The target is an antibiotic biosynthesis monooxygenase from the Terrabacteria group.

Target sequence: MTTMFVRHKVNDYGQWKRAYDEVASVRKAKGVTAASVHRDAKDPNTIIITHQFQNLDAAMAFANSEDLKSAMMKAGVSGPPEFWFSEDIERTPY

Starting minibinder: DKEAMFERWGRLIKLLNALLRYLVRMPGARDSPRYRRYAAMADRLGEALRSGRELSDEEEAEAERLAAQADEDYRRAQ

Co-folded model of the target and the binder:
Amino acid sequence: MTTMFVRHKVNDYGQWKRAYDEVASVRKAKGVTAASVHRDAKDPNTIIITHQFQNLDAAMAFANSEDLKSAMMKAGVSGPPEFWFSEDIERTPY
Amino acid sequence: DKEAMFERWGRLIKLLNALLRYLVRMPGARDSPRYRRYAAMADRLGEALRSGRELSDEEEAEAERLAAQADEDYRRAQ
């Protein structure tokens, strides 16, 4: 399993969230198996997102897709996104 | 310009994908004489993506050459 972390600024959270929610089916079709959305505690217009994939190839294909590029432009992402690609090792509920 | 920003981002992701596919998926990649060069470039591209830094022309040319070589190495081993 691979988790892609994305951090970017947005112009307006409400606008971004509505646009993000509108393309959920595209995310599923592109291989996203789970997602989480977080707002930075100090800057509510800095958003951190996680998307899980079966593997690194799927995550990299999604990150390079025209669908993601178009979605970020429409959603009002206002600066270059930052990406981390990771291998999932452990998830521990306490 | 947002479109130009996303075009540059797309190019970086493409180059990084070629390098990471080799480094992670190629059996015996660590034994390749080119492994260290591919790994070092992947680190630099990852840092650029995380920081939003634009590559210099020289960096981009090197990244393109190494990514193309990594793609070729991967393809020949399939």
């Amino acid at each position: 399993m691979t988790t892609m972390f994305v951090r970017h600024k947005v112009n307006d959270y409400g606008q971004w969230k509505r646009a993000y929610d509108e393309v959920a089916s595209v995310r599923k079709a592109k291989g996203v198996t789970a997602a989480s959305v977080h707002r930075d505690a100090k800057d509510p217009n800095t958003i951190i997102i996680t998307h899980q994939f079966q593997n690194l190839d799927a995550a990299m294909a999604f990150a390079n897709s025209e669908d993601l590029k178009s979605a970020m432009m429409k959603a009002g992402v206002s600066g270059p996104p930052e990406f981390w690609f990771s291998e999932d090792i452990e998830r521990t509920p306490y | 310009d947002k479109e130009a920003m996303f075009e540059r981002w797309g190019r970086l992701i493409k180059l990084l994908n070629a390098l990471l596919r080799y480094l992670v998926r190629m059996p015996g990649a660590r034994d390749s004489p080119r492994y260290r060069r591919y790994a070092a470039m992947a680190d630099r591209l990852g840092e650029a993506l995380r920081s939003g830094r634009e590559l210099s022309d020289e960096e981009e040319a090197e990244a393109e050459r190494l990514a193309a070589q990594a793609d070729e190495d991967y393809r020949r081993a399939q």

Every structure and every effect on binding described here is computed, not measured in an experiment.

What happens when the binder changes K to I at position 2, I to L at 13 and P to A at 27? Predicted affinity increases, and this design becomes the baseline. The starting binder has no reliable placement on the target. Now, on its first helix, I2 rests against target S78 and L13 against A63 and N64, while loop residue A27 makes no lasting contact. Better nonpolar fit may help, but the substitutions cannot be credited separately.

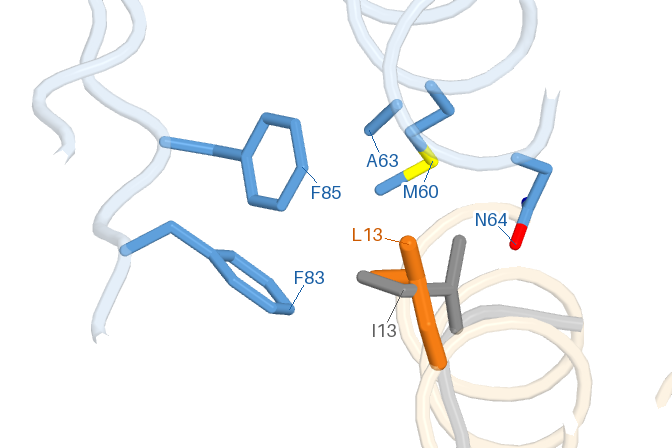
I to L at position 13 near target M60, A63, N64 and F83, with the old side chain gray, the new one orange and the target blue. Only one of the repeated predictions is pictured each time, with dashes for its possible hydrogen bonds; the description keeps to bonds found in a majority of the models.

How does the binder fare with G to A at position 10 and L to T at 20? The modelled interface improves, and both are carried forward. Position 10 trades a glancing contact with target N64 for one with K69, and T20 meets target M60 as leucine did. Binder L13 leaves N64, and binder K14 loses a backbone hydrogen bond to it. These contacts do not explain the gain, though alanine may steady the helix better than glycine.

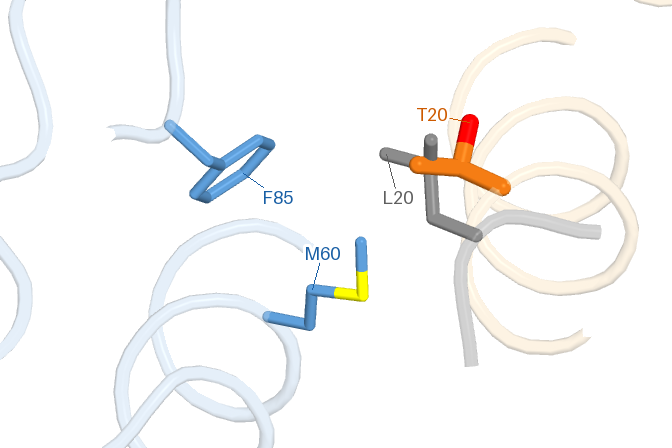
L to T at position 20, with target M60 and F85.

What follows from F to K at position 6 with K to Y at 14? Predicted affinity decreases sharply, so the baseline stays. Binder F6 had nestled among target K69, M72, M73, V77 and P81, and K14 had lain against N64; now no dependable binding mode emerges. A charge in the largely greasy pocket around F6 is a plausible cause, although Y14 may contribute.

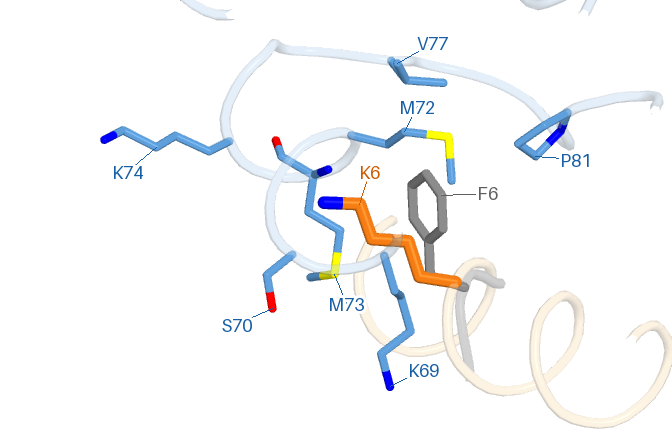
F to K at position 6, overlaid on the earlier pose, with target K69, M72, M73, V77 and P81.

What about E to W at position 7, W to L at 9 and L to V at 13? This design is expected to hurt badly and is dropped. Its placement becomes uncertain. In the baseline, binder E7 forms a salt bridge with target K69, L13 covers A63, and W9 contacts M72, P81 and F83 while hydrogen bonding to the P81 backbone. The replacements remove a charge, an aromatic hydrogen bond donor and some reach, any of which could matter.

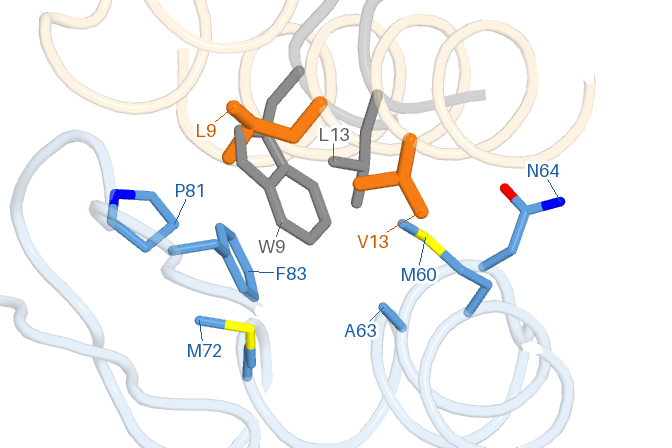
W to L at position 9 and L to V at 13, with target A63, M72, P81 and F83.

Where do E to W at position 3 and M to A at 5 lead? The modelled interface deteriorates greatly, and neither is kept. Binder E3 had leaned on target M73, and M5 on loop residues G79 and P80, but the variant finds no convincing position. Tryptophan may be too bulky, or alanine too short.

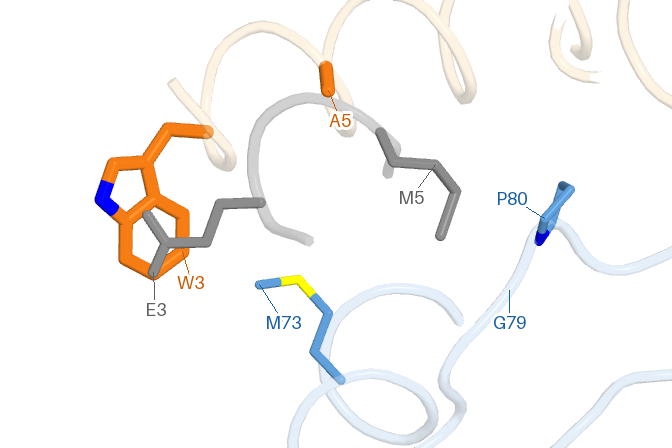
E to W at position 3 and M to A at 5, overlaid on the earlier pose, with target M73, G79 and P80.

What is the effect of T to S at position 20 and R to K at 25? The pair is expected to reduce affinity greatly and is discarded. Lacking threonine's methyl group, S20 only grazes target M60. K25 does not maintain arginine's salt bridge with target D57, perhaps because lysine is shorter. Even conservative substitutions can remove contacts.

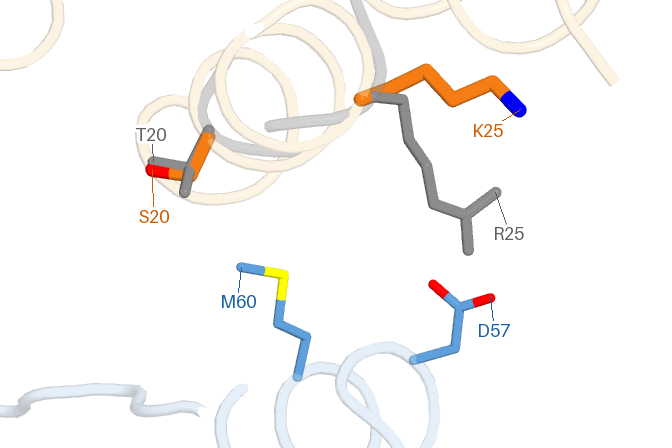
T to S at position 20 and R to K at 25, with target D57 and M60.

How does L to V at position 19 perform alone? Predicted affinity falls steeply, leaving the baseline in place. Neither side chain consistently touches the target, yet binder R25 loses its salt bridge with target D57. The effect is presumably indirect: valine, branched near the backbone, may disturb the first helix.

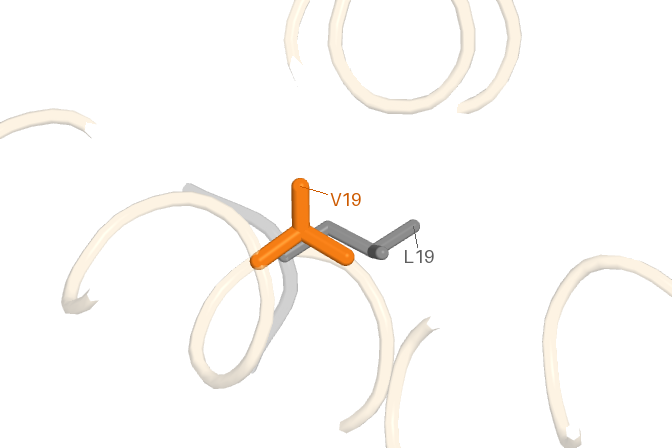
L to V at position 19, with no target residue close enough to draw.

What comes of W to V at position 9 and N to M at 17? The design is expected to hurt and is set aside. V9 still touches target P81 but loses M72, F83 and the backbone hydrogen bond. M17 contacts target M60 and N64, without asparagine's hydrogen bond to N64 or its contact with F85. Binder L13 gains target F83, while binder R25 loses D57. Nonpolar contact apparently fails to replace the lost bulk and hydrogen bonds.

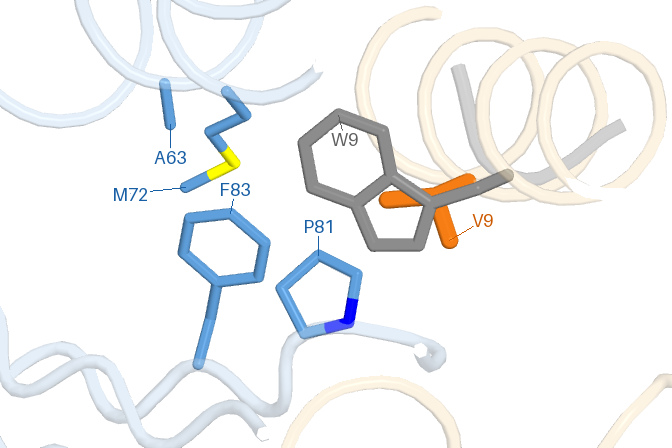
W to V at position 9, with target M72, P81 and F83.

What happens with F to E at position 6 and L to Y at 13? Predicted affinity decreases greatly, and the baseline stands. No reliable arrangement remains to show contacts. As with lysine, a charge at position 6 probably suits the pocket around target M72, M73 and V77 poorly, although tyrosine could also crowd A63.

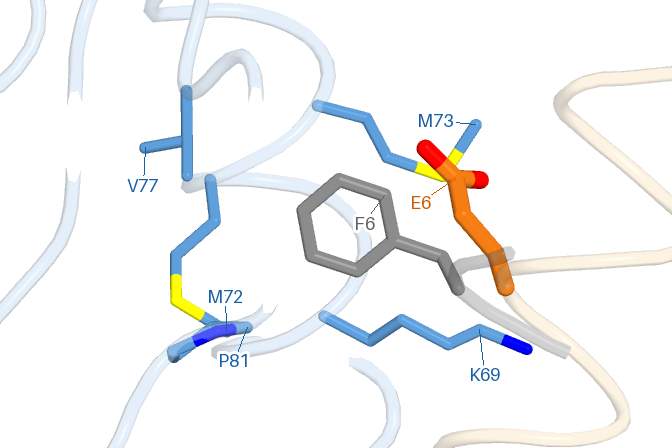
F to E at position 6, overlaid on the earlier pose, with target K69, M72, M73, V77 and P81.

How do M to A at position 5 and L to I at 49 work together? The modelled interface deteriorates, so neither is retained. A5 keeps target P80 but loses G79. On the second helix, position 49 shifts its faint contact from target P80 to P81. Binder F6 gains G79 and P80, and W9 gains P80, possibly filling vacated space without making up for methionine.

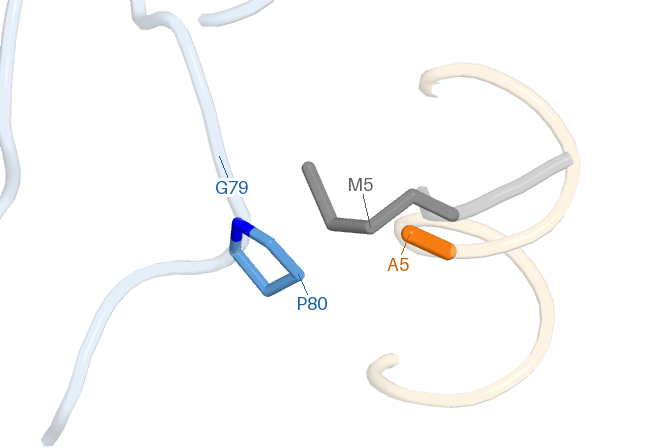
M to A at position 5, with target G79 and P80.

And if M to A at position 5 comes with K to L at 14? This combination is expected to hurt severely and is dropped. Binder M5 had covered target G79 and P80, and K14 had met N64; the variant cannot be placed with confidence. Since A5 allowed a defined interface alongside I49, suspicion also falls on losing lysine near the polar N64.

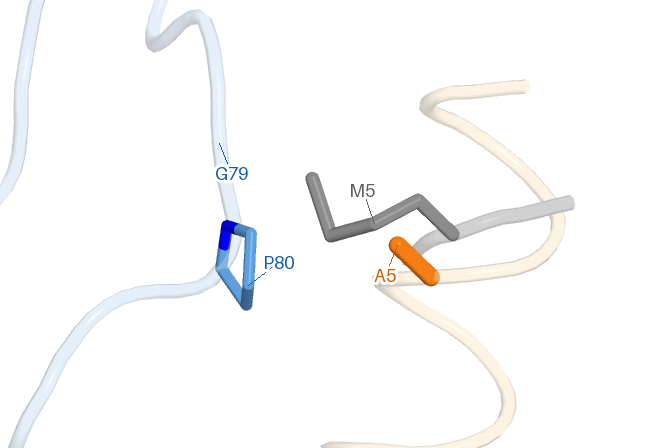
M to A at position 5, beside target G79 and P80.

What results from V to M at position 24 and L to M at 49? The pair is expected to enhance affinity and forms the new baseline. M24 retains target L56 and extends to F85, while M49 merely brushes P80, as leucine did. Binder W9 also gains target P80, L13 gains F83, and R21 gains M60. Methionine's flexible reach plausibly suits the nonpolar patch by position 24, though neither substitution is tested alone.

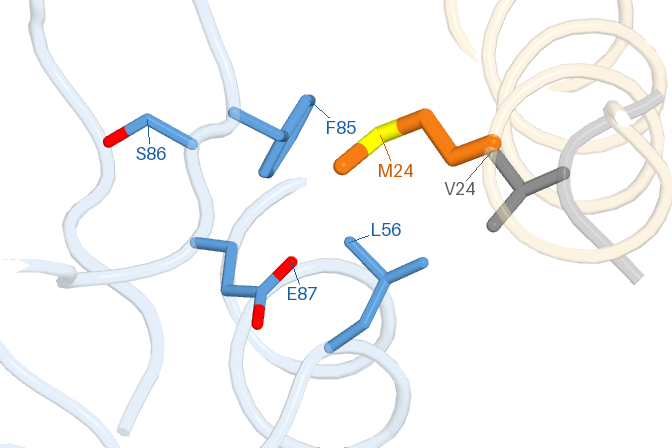
V to M at position 24, with target L56, F85, S86 and E87.

What do M to K at position 5 and M to E at 49 do? Predicted affinity drops sharply, and both are rejected. K5 loses target G79 and only skims P80, while E49 lightly touches P81, E82 and F83. Binder F6 gains G79, but L13 loses F83 and binder R50 loses its salt bridge with E82. Lysine may suit the nonpolar loop poorly, and glutamate may repel E82.

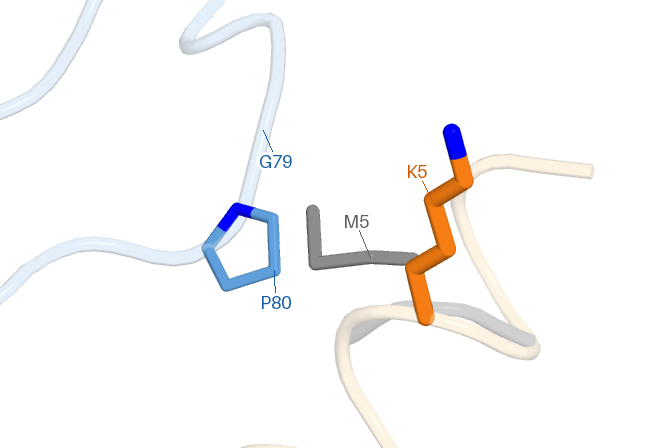
M to K at position 5, with target G79 and P80.

What is the result of L to A at position 16 alone? The substitution is expected to help and joins the baseline. Neither residue holds a contact with the target, so contacts offer no explanation. Alanine might let the first helix settle more comfortably.

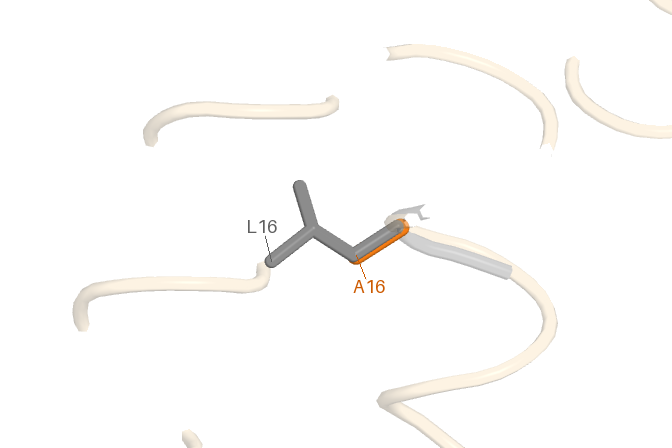
L to A at position 16, with no target residue near enough to show.

How does M to Y at position 5 fare alone? The modelled interface deteriorates greatly, so methionine stays. Y5 contacts target P80 but not G79, and binder W9 loses P80. Together with the alanine and lysine designs, this suggests that the loop prefers a long, flexible, nonpolar side chain.

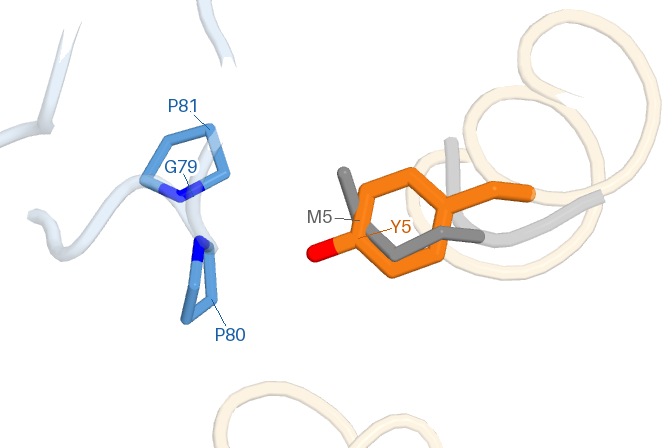
M to Y at position 5, with target G79, P80 and P81.

What follows from T to K at position 20 and G to A at 52? Predicted affinity is essentially unchanged, and the baseline is kept. K20 exchanges contact with target M60 for a hydrogen bond to the F83 backbone, and binder K14 gains a salt bridge with target E66. Loop position 52 has no persistent contact either way. The gains and losses may simply cancel.

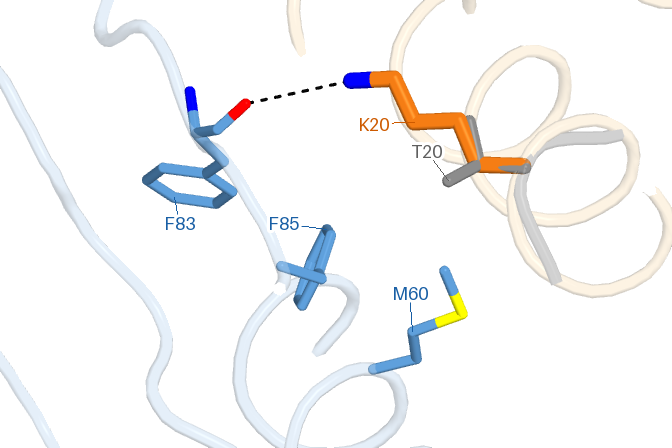
T to K at position 20, with target M60, F83 and F85.

The best design overall has a confidently modelled interface and far higher predicted affinity than the start. It carries I2, A10, L13, A16, T20, M24, A27 and M49.

Final sequence: DIEAMFERWARLLKLANALTRYLMRMAGARDSPRYRRYAAMADRLGEAMRSGRELSDEEEAEAERLAAQADEDYRRAQ

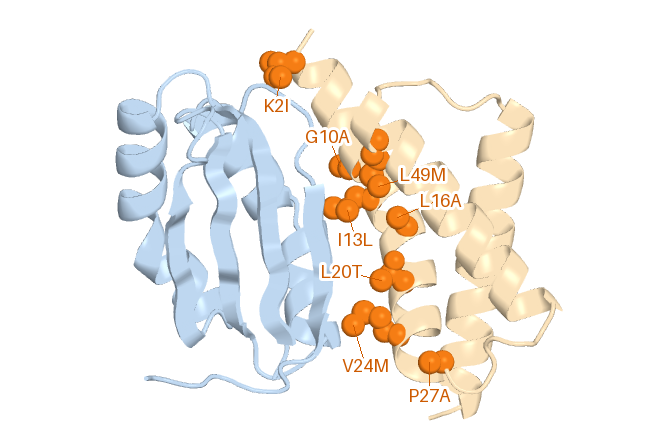
The final complex, with the target pale blue, the binder pale orange and side chains that differ from the start as orange spheres.

The predictions favor a binder whose first helix lays nonpolar side chains along the target. Binder F6 fills the pocket around target M72, M73 and V77, while W9 covers P80, P81 and F83 and hydrogen bonds to the P81 backbone. Flexible M5 and neighboring I2 cover the S78 to P80 loop. Farther along, binder L13 meets target A63 and F83, T20 meets M60, and M24 spans L56, F85 and S86.

The favored polar pairings are binder N17 and K14 with target N64, E7 with K69, R21 with D57, and R50 with E82. Away from direct contact, the predictions prefer alanine to leucine at binder position 16, and leucine to valine at 19. They argue most clearly against tyrosine at 5 and, from combined substitutions, against charges at 5, 6 or 49, smaller residues at 5 or 9, and replacing L13 or K14.